# Minibinder variants against a DUF2141 domain-containing protein

The target is a DUF2141 domain-containing protein from Marinoscillum sp.

Target sequence: MKTIILLLALSYELPSLGQSPVNFTLHVKNFAHQEGLLRVSLFNSEGAYLKESFKDLHEEIANLEALSVTFEGIPSGAYAISIYHDENGNGELDTNFMGIPTEDYAFSNNAPSRFGPASYSEALIEISNTNNTHTIKLN

Starting binder sequence: DEAKRRIREEFLRFAREFLEEHKDSEDYRQMKNAFEMFYERLRQADLEKAREALEMAKRWFRERAQ

Co-folded model of the target and the binder:
């Protein structure tokens, strides 16, 4: 009888492994210049969207034609992505006194952001080992 | 003062007319949120900045609605 309890305890400690790790590559285009950094934030829930990222990366803009950022070993699943060109490297999306961004930005799916940040649902993409790349053009 | 009050009133009138014109837009919620943010910034600004904010907001919304 105690052997059954041990097997159940082991199964408790092995949660569903349906979320295979993925090396996800984001390609970013339409940089106006090479000063500063590209900053990328991944969000994996609606409640945390644009408030608390799951993961962040930044990258120097080595050339204007091809900049790629790789998130290594992230869980497969749904994500929304925001990016911006942090031109002065200060770690913030710079705005004028009205709160209008003065740095270029965009969202996954190039979701509409004409009057504010894109919605979570429009920016949502599925990341898996068969869908492990995405391209965003800065606005 | 009276000059700032007139600027706030003009902003709210512009916002009301713009939102009514675009009430069926897919961007309607973003437009409302932007007007709320801009109004708060305009309200906190001194007179000179409030005038600038009004002009910037009108141009910004009109250009993006096209």
């Amino acid at each position: 009888m105690k052997t059954i309890i041990l097997l159940l305890a082991l199964s408790y400690e092995l949660p569903s492994l349906g979320q295979s790790p993925v090396n996800f590559t984001l390609h970013v285009k339409n940089f106006a210049h090479q000063e500063g950094l590209l900053r990328v934030s991944l969000f994996n829930s609606e409640g945390a969207y644009l408030k608390e990222s799951f993961k962040d990366l930044h990258e120097e803009i080595a050339n204007l034609e091809a900049l790629s950022v790789t998130f290594e070993g992230i869980p497969s699943g749904a994500y929304a992505i925001s990016i911006y060109h942090d031109e002065n490297g200060n770690g913030e999306l710079d705005t004028n006194f009205m709160g209008i961004p003065t740095e270029d930005y965009a969202f996954s799916n190039n979701a509409p952001s004409r009057f504010g940040p894109a919605s979570y649902s429009e920016a949502l993409i599925e990341i898996s080992n068969t869908n492990n790349t995405h391209t965003i053009k800065l606005n | 003062d009276e000059a700032k009050r007139r600027i706030r009133e003009e902003f709210l009138r512009f916002a009301r007319e713009f939102l009514e014109e675009h009430k069926d837009s897919e961007d309607y919620r973003q437009m409302k949120n932007a007007f709320e943010m801009f109004y708060e910034r305009l309200r906190q600004a001194d007179l000179e900045k409030a005038r600038e904010a009004l002009e910037m907001a009108k141009r910004w919304f009109r250009e993006r609605a096209q």

All structures here, and every gain, loss or neutral result, are computational estimates rather than measurements.

## 1. W60F

This variant changes one residue on helix 3 of the binder. In the starting design, which serves as the first reference, Trp60 rests against Ile100 and Phe115 of the target, two hydrophobic side chains. The mutation keeps an aromatic ring but makes it smaller.

The result is a predicted gain, and W60F becomes the reference. Phe60 still touches both Ile100 and Phe115, so the list of contacts does not account for the improvement. A likely reason is size: the smaller ring may fit this hydrophobic spot with less crowding than the indole.

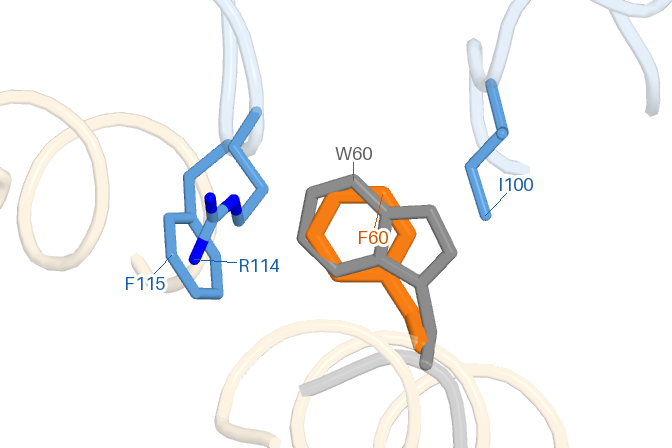
Close-up of W60F, with the old side chain in gray, the new one in orange, and target residues Ile100, Arg114 and Phe115 in blue. Only one of the repeated predictions is pictured each time, with dashes for its possible hydrogen bonds; only those that persist from model to model count as bonds in the text.

## 2. A65V

Ala65 sits near the end of helix 3, at the edge of the interface, where it only grazes the target's Phe115. Valine adds a little hydrophobic bulk at the same place.

The predicted effect is neutral, and the reference stays as it is. Val65 makes the same marginal contact with Phe115 as alanine does. The added bulk probably finds too little target surface here to matter.

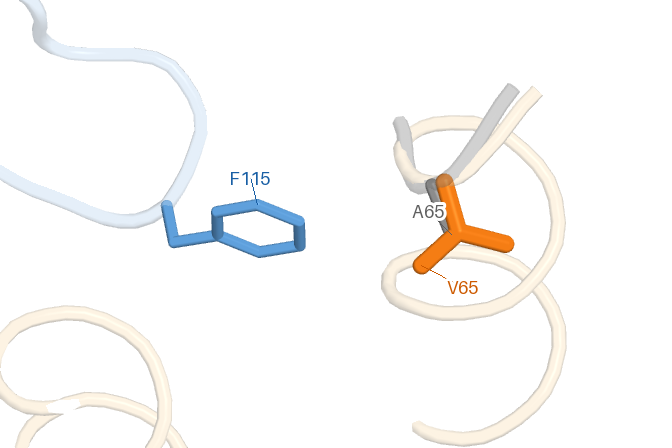
Close-up of A65V beside target residue Phe115.

## 3. A57K

Ala57 is a small residue on helix 3, with slight contact to the target's Met98. The mutation replaces its methyl group with a long, positively charged side chain.

A57K is computed to be strongly unfavorable, and it is not carried forward. The binder can no longer be placed on the target with any confidence, so there are no new contacts to interpret. The likely problem is putting both length and charge where a small, nonpolar residue sits close to a hydrophobic methionine.

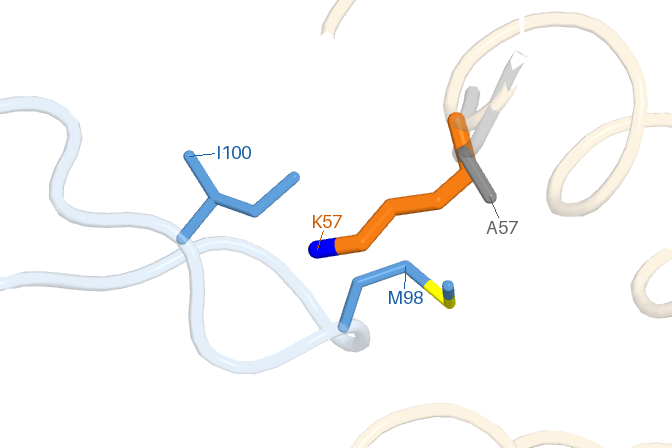
Close-up of A57K, with the variant laid onto the reference pose, near target residues Met98 and Ile100.

## 4. A34F

Ala34 lies on helix 2 and comes only lightly into contact with the target's Phe115. Phenylalanine would offer a second ring to that aromatic residue, at the price of much more volume.

The prediction is a large loss, and the reference is unchanged. The model gives no reliable placement for this variant, which leaves the fate of the Phe115 contact unknown. Steric crowding is the simplest inference, since a large ring takes the place of one of the smallest side chains.

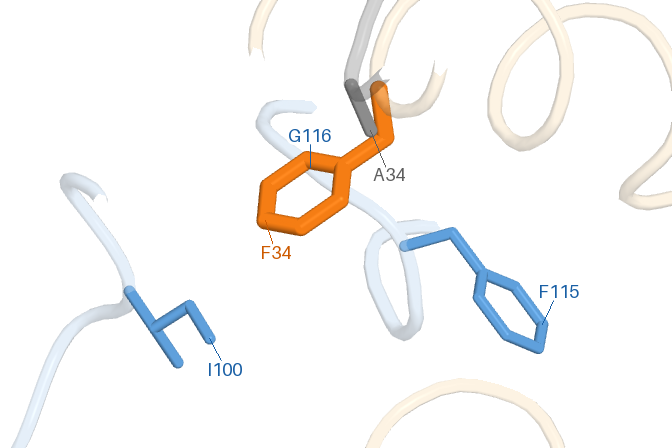
Close-up of A34F with target residues Ile100, Phe115 and Gly116.

## 5. A53L + A57M

Two alanines on helix 3 are enlarged together. Ala53 touches Phe97 and Met98 of the target, while Ala57 makes only slight contact with Met98. Both replacements are hydrophobic, so this variant adds bulk without adding charge.

The pair is computed to be highly unfavorable, and the reference holds. Leu53 keeps its contacts with Phe97 and Met98, but Met57 finds no lasting contact with the target. Elsewhere, the side chain of the binder's Gln30 loses a hydrogen bond to the backbone of Phe115. The added bulk may shift the binder slightly, though the two mutations cannot be separated here.

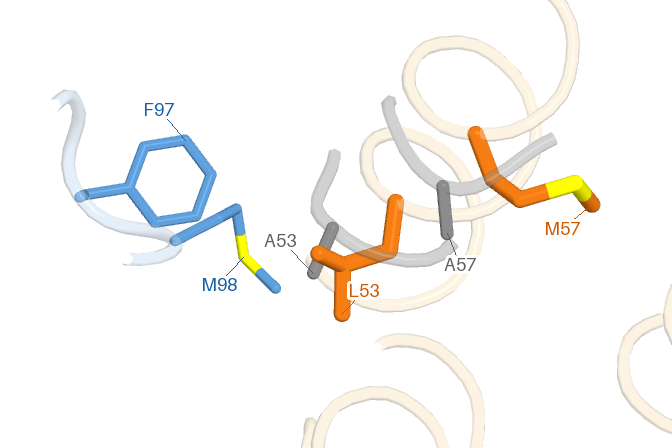
Close-up of A53L and A57M with target residues Phe97 and Met98.

## 6. F61L

Phe61, on helix 3, lies against the target's Phe115. Leucine keeps the position hydrophobic but removes the aromatic ring.

This is a predicted loss of moderate size, and phenylalanine stays in the reference. Leu61 still reaches Phe115, so the contact itself survives. What changes is its quality: leucine is smaller and cannot offer ring-to-ring contact, which probably makes it a poorer partner for Phe115.

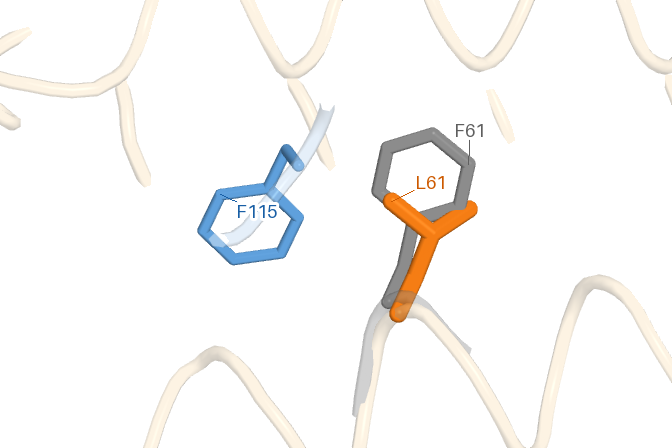
Close-up of F61L beside target residue Phe115.

## 7. A34T + R41M + K49R + R64M

Four positions change at once. On helix 2, Ala34 brushes Phe115 of the target and Arg41 lies against Met98. On helix 3, Lys49 contacts Phe97, and Arg64 touches Phe115 while its side chain hydrogen-bonds to the backbone of Arg114.

The predicted effect is strongly negative, so none of the four mutations is kept. The contacts look largely intact. Thr34 gains a side-chain hydrogen bond to the backbone of Phe115, Met41 stays on Met98, and Arg49 stays on Phe97. Met64 touches Arg114 and Phe115, and its own backbone now hydrogen-bonds to Arg114. Gln30 also picks up contact with Gly116. One candidate cause is the lost side-chain hydrogen bond of Arg64, which methionine cannot replace, but this set does not isolate it.

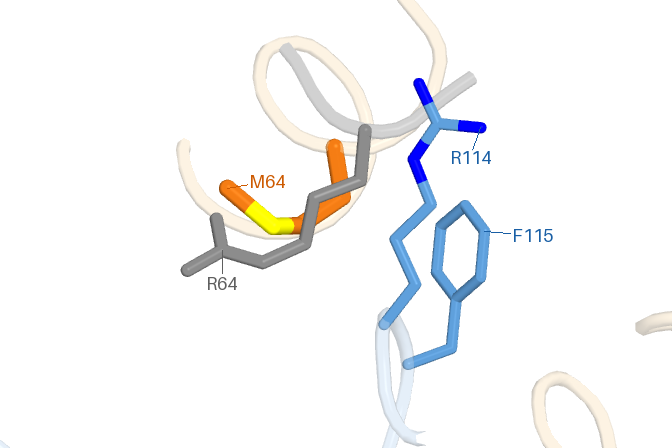
Close-up of R64M, one of the four mutations, with target residues Arg114 and Phe115.

## 8. M31L

Met31 is on helix 2 and presses against the target's Phe115. Leucine is also hydrophobic and of similar size, but it is branched and shorter in reach.

M31L is computed to be unfavorable, by a plain but not drastic margin. The reference keeps Met31. Leu31 touches the same target residue, so the contacts do not explain the drop. The difference in side-chain shape may be enough to weaken the predicted fit against Phe115.

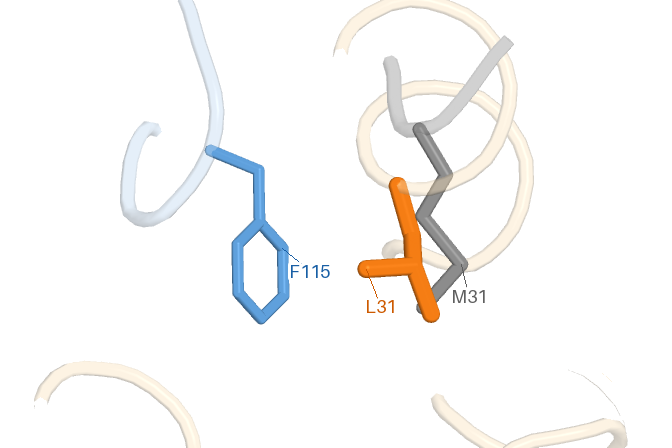
Close-up of M31L beside target residue Phe115.

## 9. R41F + F61L

This variant pairs a new mutation on helix 2 with one already seen on helix 3. Arg41 lies along the target's Met98, and Phe61 sits against Phe115. R41F swaps a flexible charged chain for a rigid ring, while F61L removes a ring.

The outcome is a large predicted loss, and the reference is retained. No trustworthy placement emerges, so the new contacts are unknown. F61L alone gives a smaller loss, which suggests that R41F, or the combination, makes matters worse. A bulky ring at position 41 may simply fit poorly.

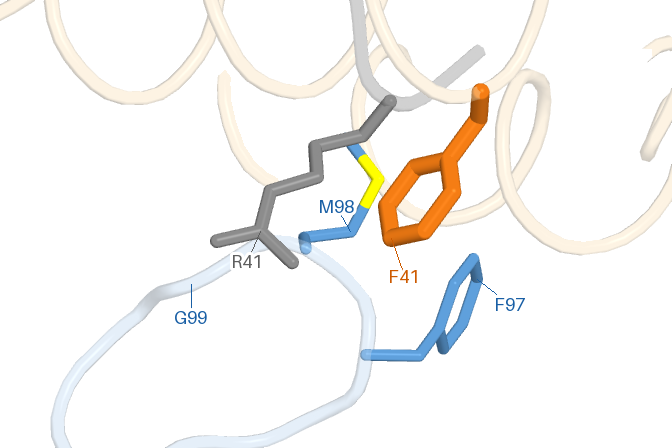
Close-up of R41F, with the variant laid onto the reference pose, near target residues Phe97, Met98 and Gly99.

## 10. Q30E

Gln30, on helix 2, is a polar anchor in the reference. Its side chain hydrogen-bonds to the backbone of the target's Pro112, Phe115 and Pro117, and it also touches Phe115. Glutamate has nearly the same size and shape, but it exchanges a neutral amide for a negatively charged carboxylate.

The predicted effect is negative and large, and the reference keeps glutamine. Glu30 retains none of the earlier contacts and lies close to the target's Glu122, which is also negative. Repulsion between like charges, together with the loss of the amide, is the probable reason. With a single mutation and almost no change in size, this is a clear lesson about charge.

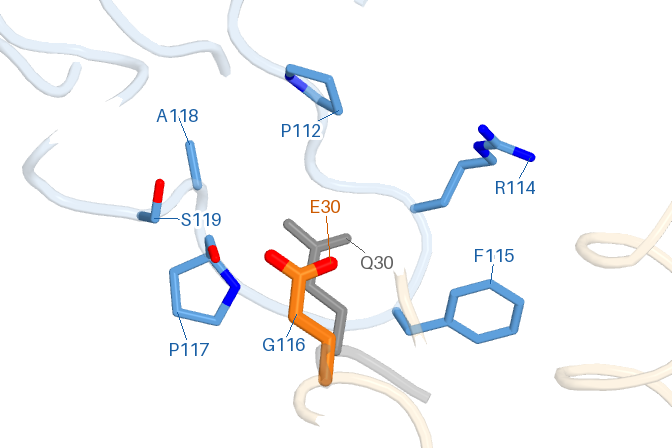
Close-up of Q30E with target residues Pro112, Arg114, Phe115, Gly116, Pro117, Ala118 and Ser119.

## 11. R29E + M56V

Arg29, on helix 2, has no lasting contact with the target. Met56, on helix 3, touches Asn96, Phe97 and Met98. One mutation reverses a charge away from the direct contacts, and the other shortens a hydrophobic side chain within them.

Together they give a predicted gain, and the double variant becomes the reference. Glu29 still has no lasting contact. Val56 lets go of Asn96 but stays on Phe97 and Met98. A compact hydrophobic residue may suit that pair better than a long one, yet the gain could equally come from R29E, since the two are not tested apart.

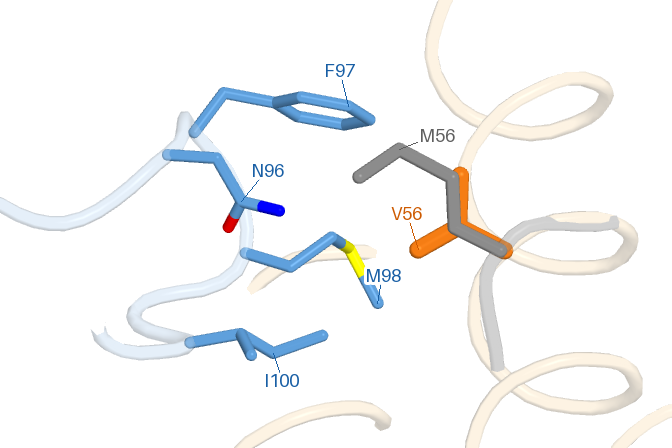
Close-up of M56V with target residues Asn96, Phe97, Met98 and Ile100.

## 12. D1S + M37F + A45L + A53G

Four mutations are spread over the binder. Asp1, in the leading loop, and Ala45, in the loop between helices 2 and 3, have no steady contact with the target. Met37, on helix 2, rests on Gly99. Ala53, on helix 3, lies against Phe97 and Met98.

The set is computed to be favorable, and all four mutations enter the reference. Ser1 remains clear of the target, Phe37 stays on Gly99, and Leu45 now reaches Phe97. Gly53 touches Phe97 and Met98 only lightly. The neighboring Leu42 gains contact with Met98, while the side chain of Arg41 loses a hydrogen bond to the backbone of Met98. New hydrophobic contact from Leu45 is a plausible contributor, but no single mutation can claim the gain.

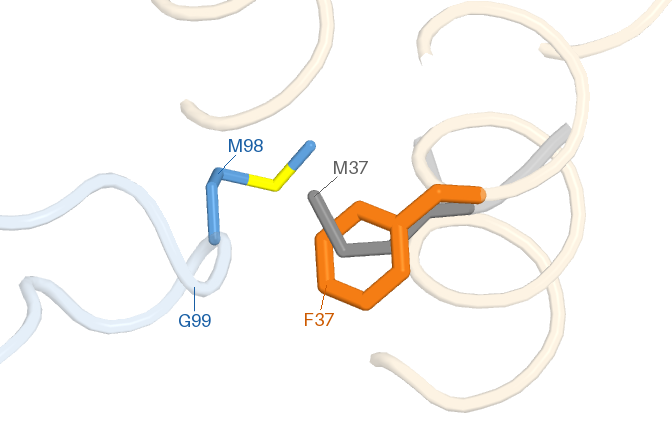
Close-up of M37F with target residues Met98 and Gly99.

## 13. M31I + G53L

Met31, on helix 2, contacts the target's Phe115. Gly53, on helix 3, has faint contact with Phe97 and Met98. The first mutation introduces a branched side chain, and the second puts considerable bulk where there is none.

This is a large predicted loss, so the reference does not move. Ile31 keeps Phe115 and Leu53 touches Met98, but the surroundings rearrange. Phe37 gains contact with Met98, while Phe38 and Leu42 lose theirs and Val56 loses Phe97. Bulk at position 53 may push neighboring side chains off their partners, though M31I could also contribute.

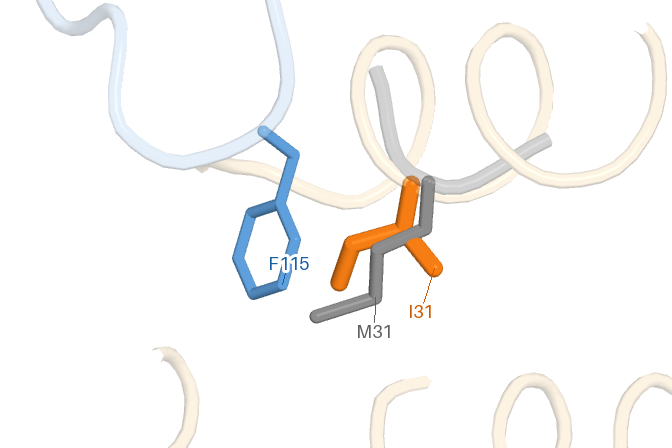
Close-up of M31I beside target residue Phe115.

## 14. F37M + F38L + A57G + F60V

Three aromatic residues and one alanine change together. On helix 2, Phe37 contacts Gly99 of the target, and Phe38 contacts Met98 and Ile100. On helix 3, Ala57 lightly meets Met98, and Phe60 touches Ile100 and Phe115. F37M restores the residue of the starting design.

The variant is computed to be very unfavorable, and the reference remains. Its placement on the target is too uncertain to read any contacts. Removing three rings at once strips away much hydrophobic surface, which may well be the cause, but the share of each mutation is unknown.

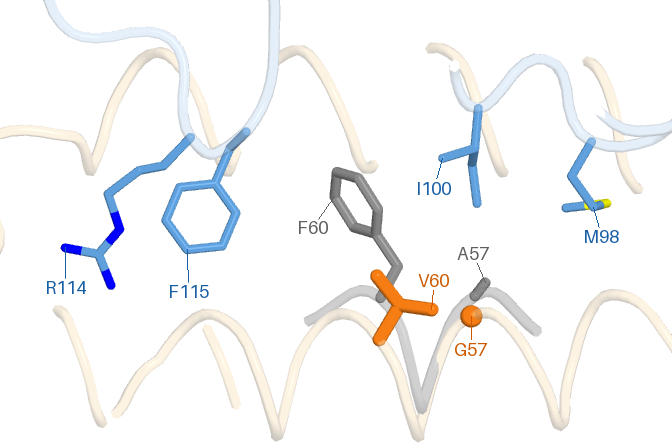
Close-up of F60V and A57G, with the variant laid onto the reference pose, near target residues Met98, Ile100, Arg114 and Phe115.

## 15. F38P

Phe38 sits on helix 2 with its ring against the target's Met98 and Ile100. Proline is much smaller, and it is poorly suited to the interior of a helix.

The single mutation brings a large predicted loss, and Phe38 stays in the reference. Pro38 has only marginal contact with Met98 and none with Ile100. Gln30 gains contact with Pro112 and a side-chain hydrogen bond to the backbone of Gly116, but this does not compensate. The loss of the ring and strain on the helix are both likely contributors.

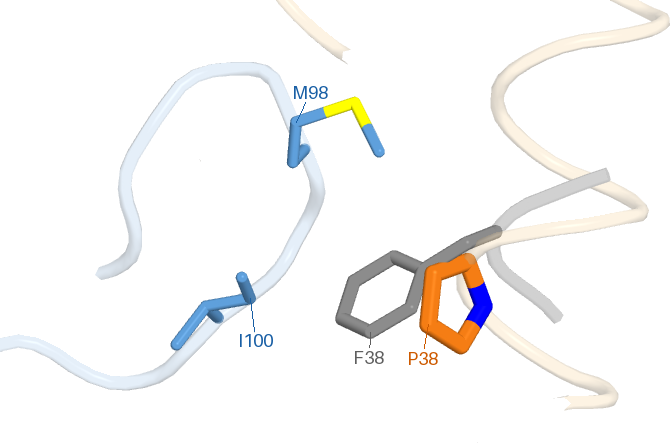
Close-up of F38P with target residues Met98 and Ile100.

## 16. F18W + E52L + G53E + V56L

Phe18, on helix 1, brushes the target's Phe115. The other three positions are on helix 3: Glu52 lies against Phe97, Gly53 is in slight contact with Phe97 and Met98, and Val56 touches both of those residues more firmly. Every replacement except E52L enlarges the side chain, and G53E also adds a negative charge.

The predicted effect is strongly negative, and the reference is kept. The modelled complex is not dependable enough to say what the new residues touch. Crowding near Phe97 and Met98 is a reasonable suspicion, with charge at position 53 as a further possible burden.

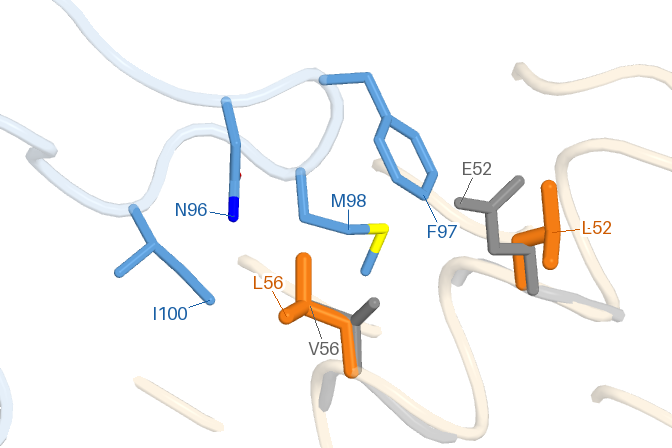
Close-up of V56L and E52L, with the variant laid onto the reference pose, near target residues Asn96, Phe97, Met98 and Ile100.

## 17. F37W + L42R + L45Q + V56D

All four mutations fall at or near the hydrophobic stretch of the target from Phe97 to Gly99. Phe37 contacts Gly99, Leu42 contacts Met98, Leu45 contacts Phe97, and Val56 contacts both Phe97 and Met98. Phe37 becomes a larger aromatic, while the other three become polar or charged.

A large loss is predicted, and the reference stands. Again there is no dependable placement, so the contacts cannot be compared. Placing charged and polar groups against phenylalanine and methionine is the likeliest source of trouble, although the variant does not say which mutation costs most.

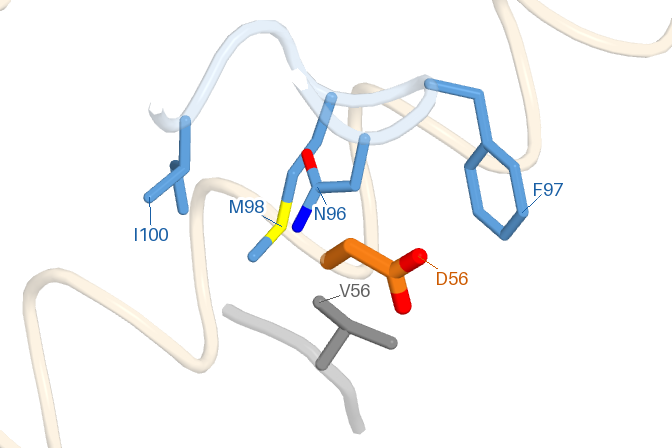
Close-up of V56D with target residues Asn96, Phe97, Met98 and Ile100.

## 18. R41M

Arg41, on helix 2, does two things in the reference: its side chain hydrogen-bonds to the backbone of the target's Phe97, and it lies along Met98. Methionine has a similarly flexible chain but no charge and no comparable hydrogen-bonding group.

The mutation is computed to be neutral, and the reference keeps arginine. Met41 gives up the hydrogen bond to Phe97 but stays on Met98. Hydrophobic contact with Met98 may offset the lost polar one.

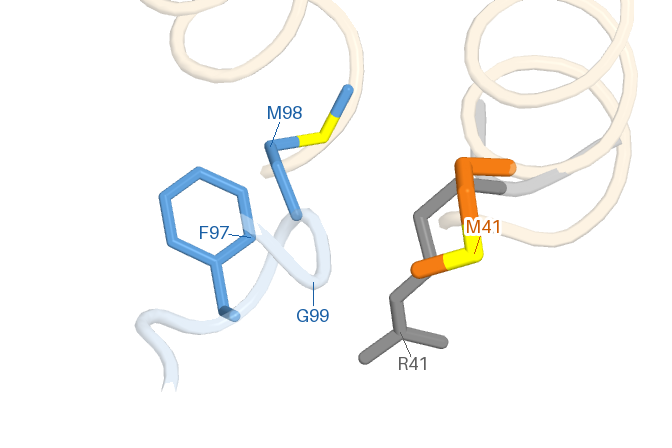
Close-up of R41M with target residues Phe97, Met98 and Gly99.

## 19. A34M + F37L + L45Q + F60M

Ala34 and Phe37 are on helix 2, where the first grazes the target's Phe115 and the second contacts Gly99. Leu45, in the loop, touches Phe97. Phe60, on helix 3, touches Ile100 and Phe115. The variant enlarges one small residue, removes two rings and makes one hydrophobic residue polar.

The result is a large predicted loss, and no mutation is carried forward. Met34 now lies on Phe115, Gln45 keeps Phe97, and Met60 keeps both Ile100 and Phe115. Leu37, however, has no steady contact, the side chain of Gln30 loses its hydrogen bond to the backbone of Phe115, and Val56 comes away from Phe97 and Met98. Loss of aromatic surface and crowding at position 34 are both possible causes.

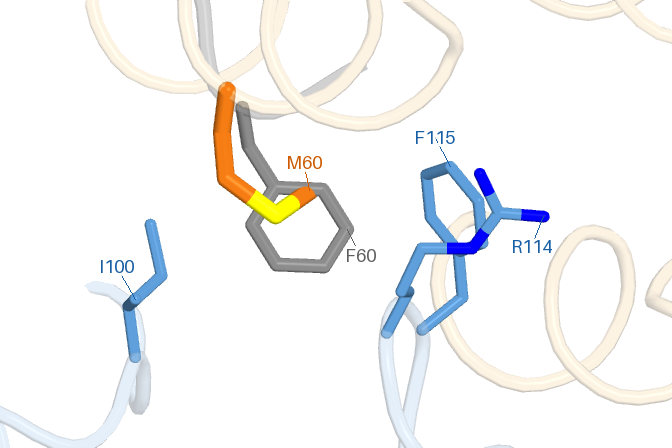
Close-up of F60M with target residues Ile100, Arg114 and Phe115.

## Best design

The overall best is the variant from section 12. Relative to the starting design it carries D1S + R29E + M37F + A45L + A53G + M56V + W60F, and the combined predicted gain is large.

Final binder sequence: SEAKRRIREEFLRFAREFLEEHKDSEDYEQMKNAFEFFYERLRQLDLEKAREGLEVAKRFFRERAQ

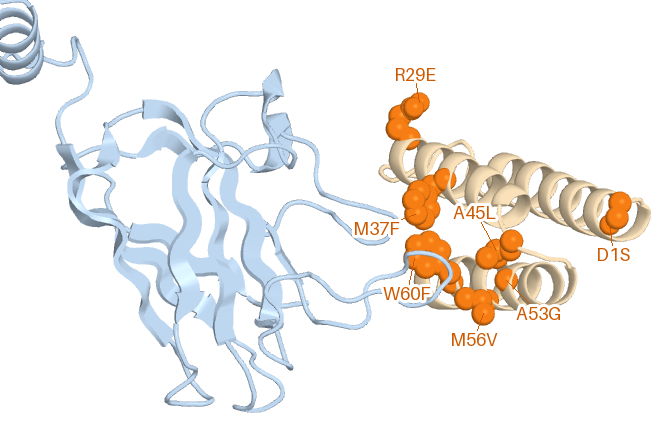
The whole final complex, with the target in pale blue, the binder in pale orange, and the side chains that differ from the start as orange spheres.

## What this target wants from a binder

The predictions favor a binder that covers two hydrophobic areas of the target, one around Phe97, Met98 and Ile100 and the other around Phe115, and that adds a few well-placed polar contacts.

Around Phe115, aromatic side chains on helix 3 do well. Phenylalanine is favored over tryptophan at position 60, and over leucine at position 61. Methionine is favored at position 31, where leucine alone is predicted to be worse and isoleucine appears only in a losing pair. Around Met98 and Ile100, Phe38 looks important: proline there costs a great deal, and leucine appears only within a losing set. Phe37, Leu45 and Val56 all arrive in favorable combinations, and their replacements occur only in unfavorable ones, so the support for each is real but indirect.

Small residues matter as much as large ones. Alanine is favored at positions 34 and 57, where phenylalanine and lysine, respectively, each bring a large predicted loss alone. Position 53 also seems to want little or no side chain, although every test there comes with other mutations.

The polar contacts are selective. Gln30 should stay neutral, because glutamate nearby meets the target's Glu122. Asp27 forms a salt bridge with the target's Arg114 and is worth keeping, though it is never varied. Arg64 hydrogen-bonds to the backbone of Arg114, but its value is untested in isolation. Position 41 accepts arginine or methionine equally well, and position 65 is indifferent between alanine and valine.

The predictions therefore advise against bulk at positions 34, 53 and 57, negative charge at position 30, and the loss of aromatic rings at positions 38 and 61. Polar or charged residues facing Phe97 and Met98 also look risky, with Arg41, at the edge of that area, as a tolerated exception.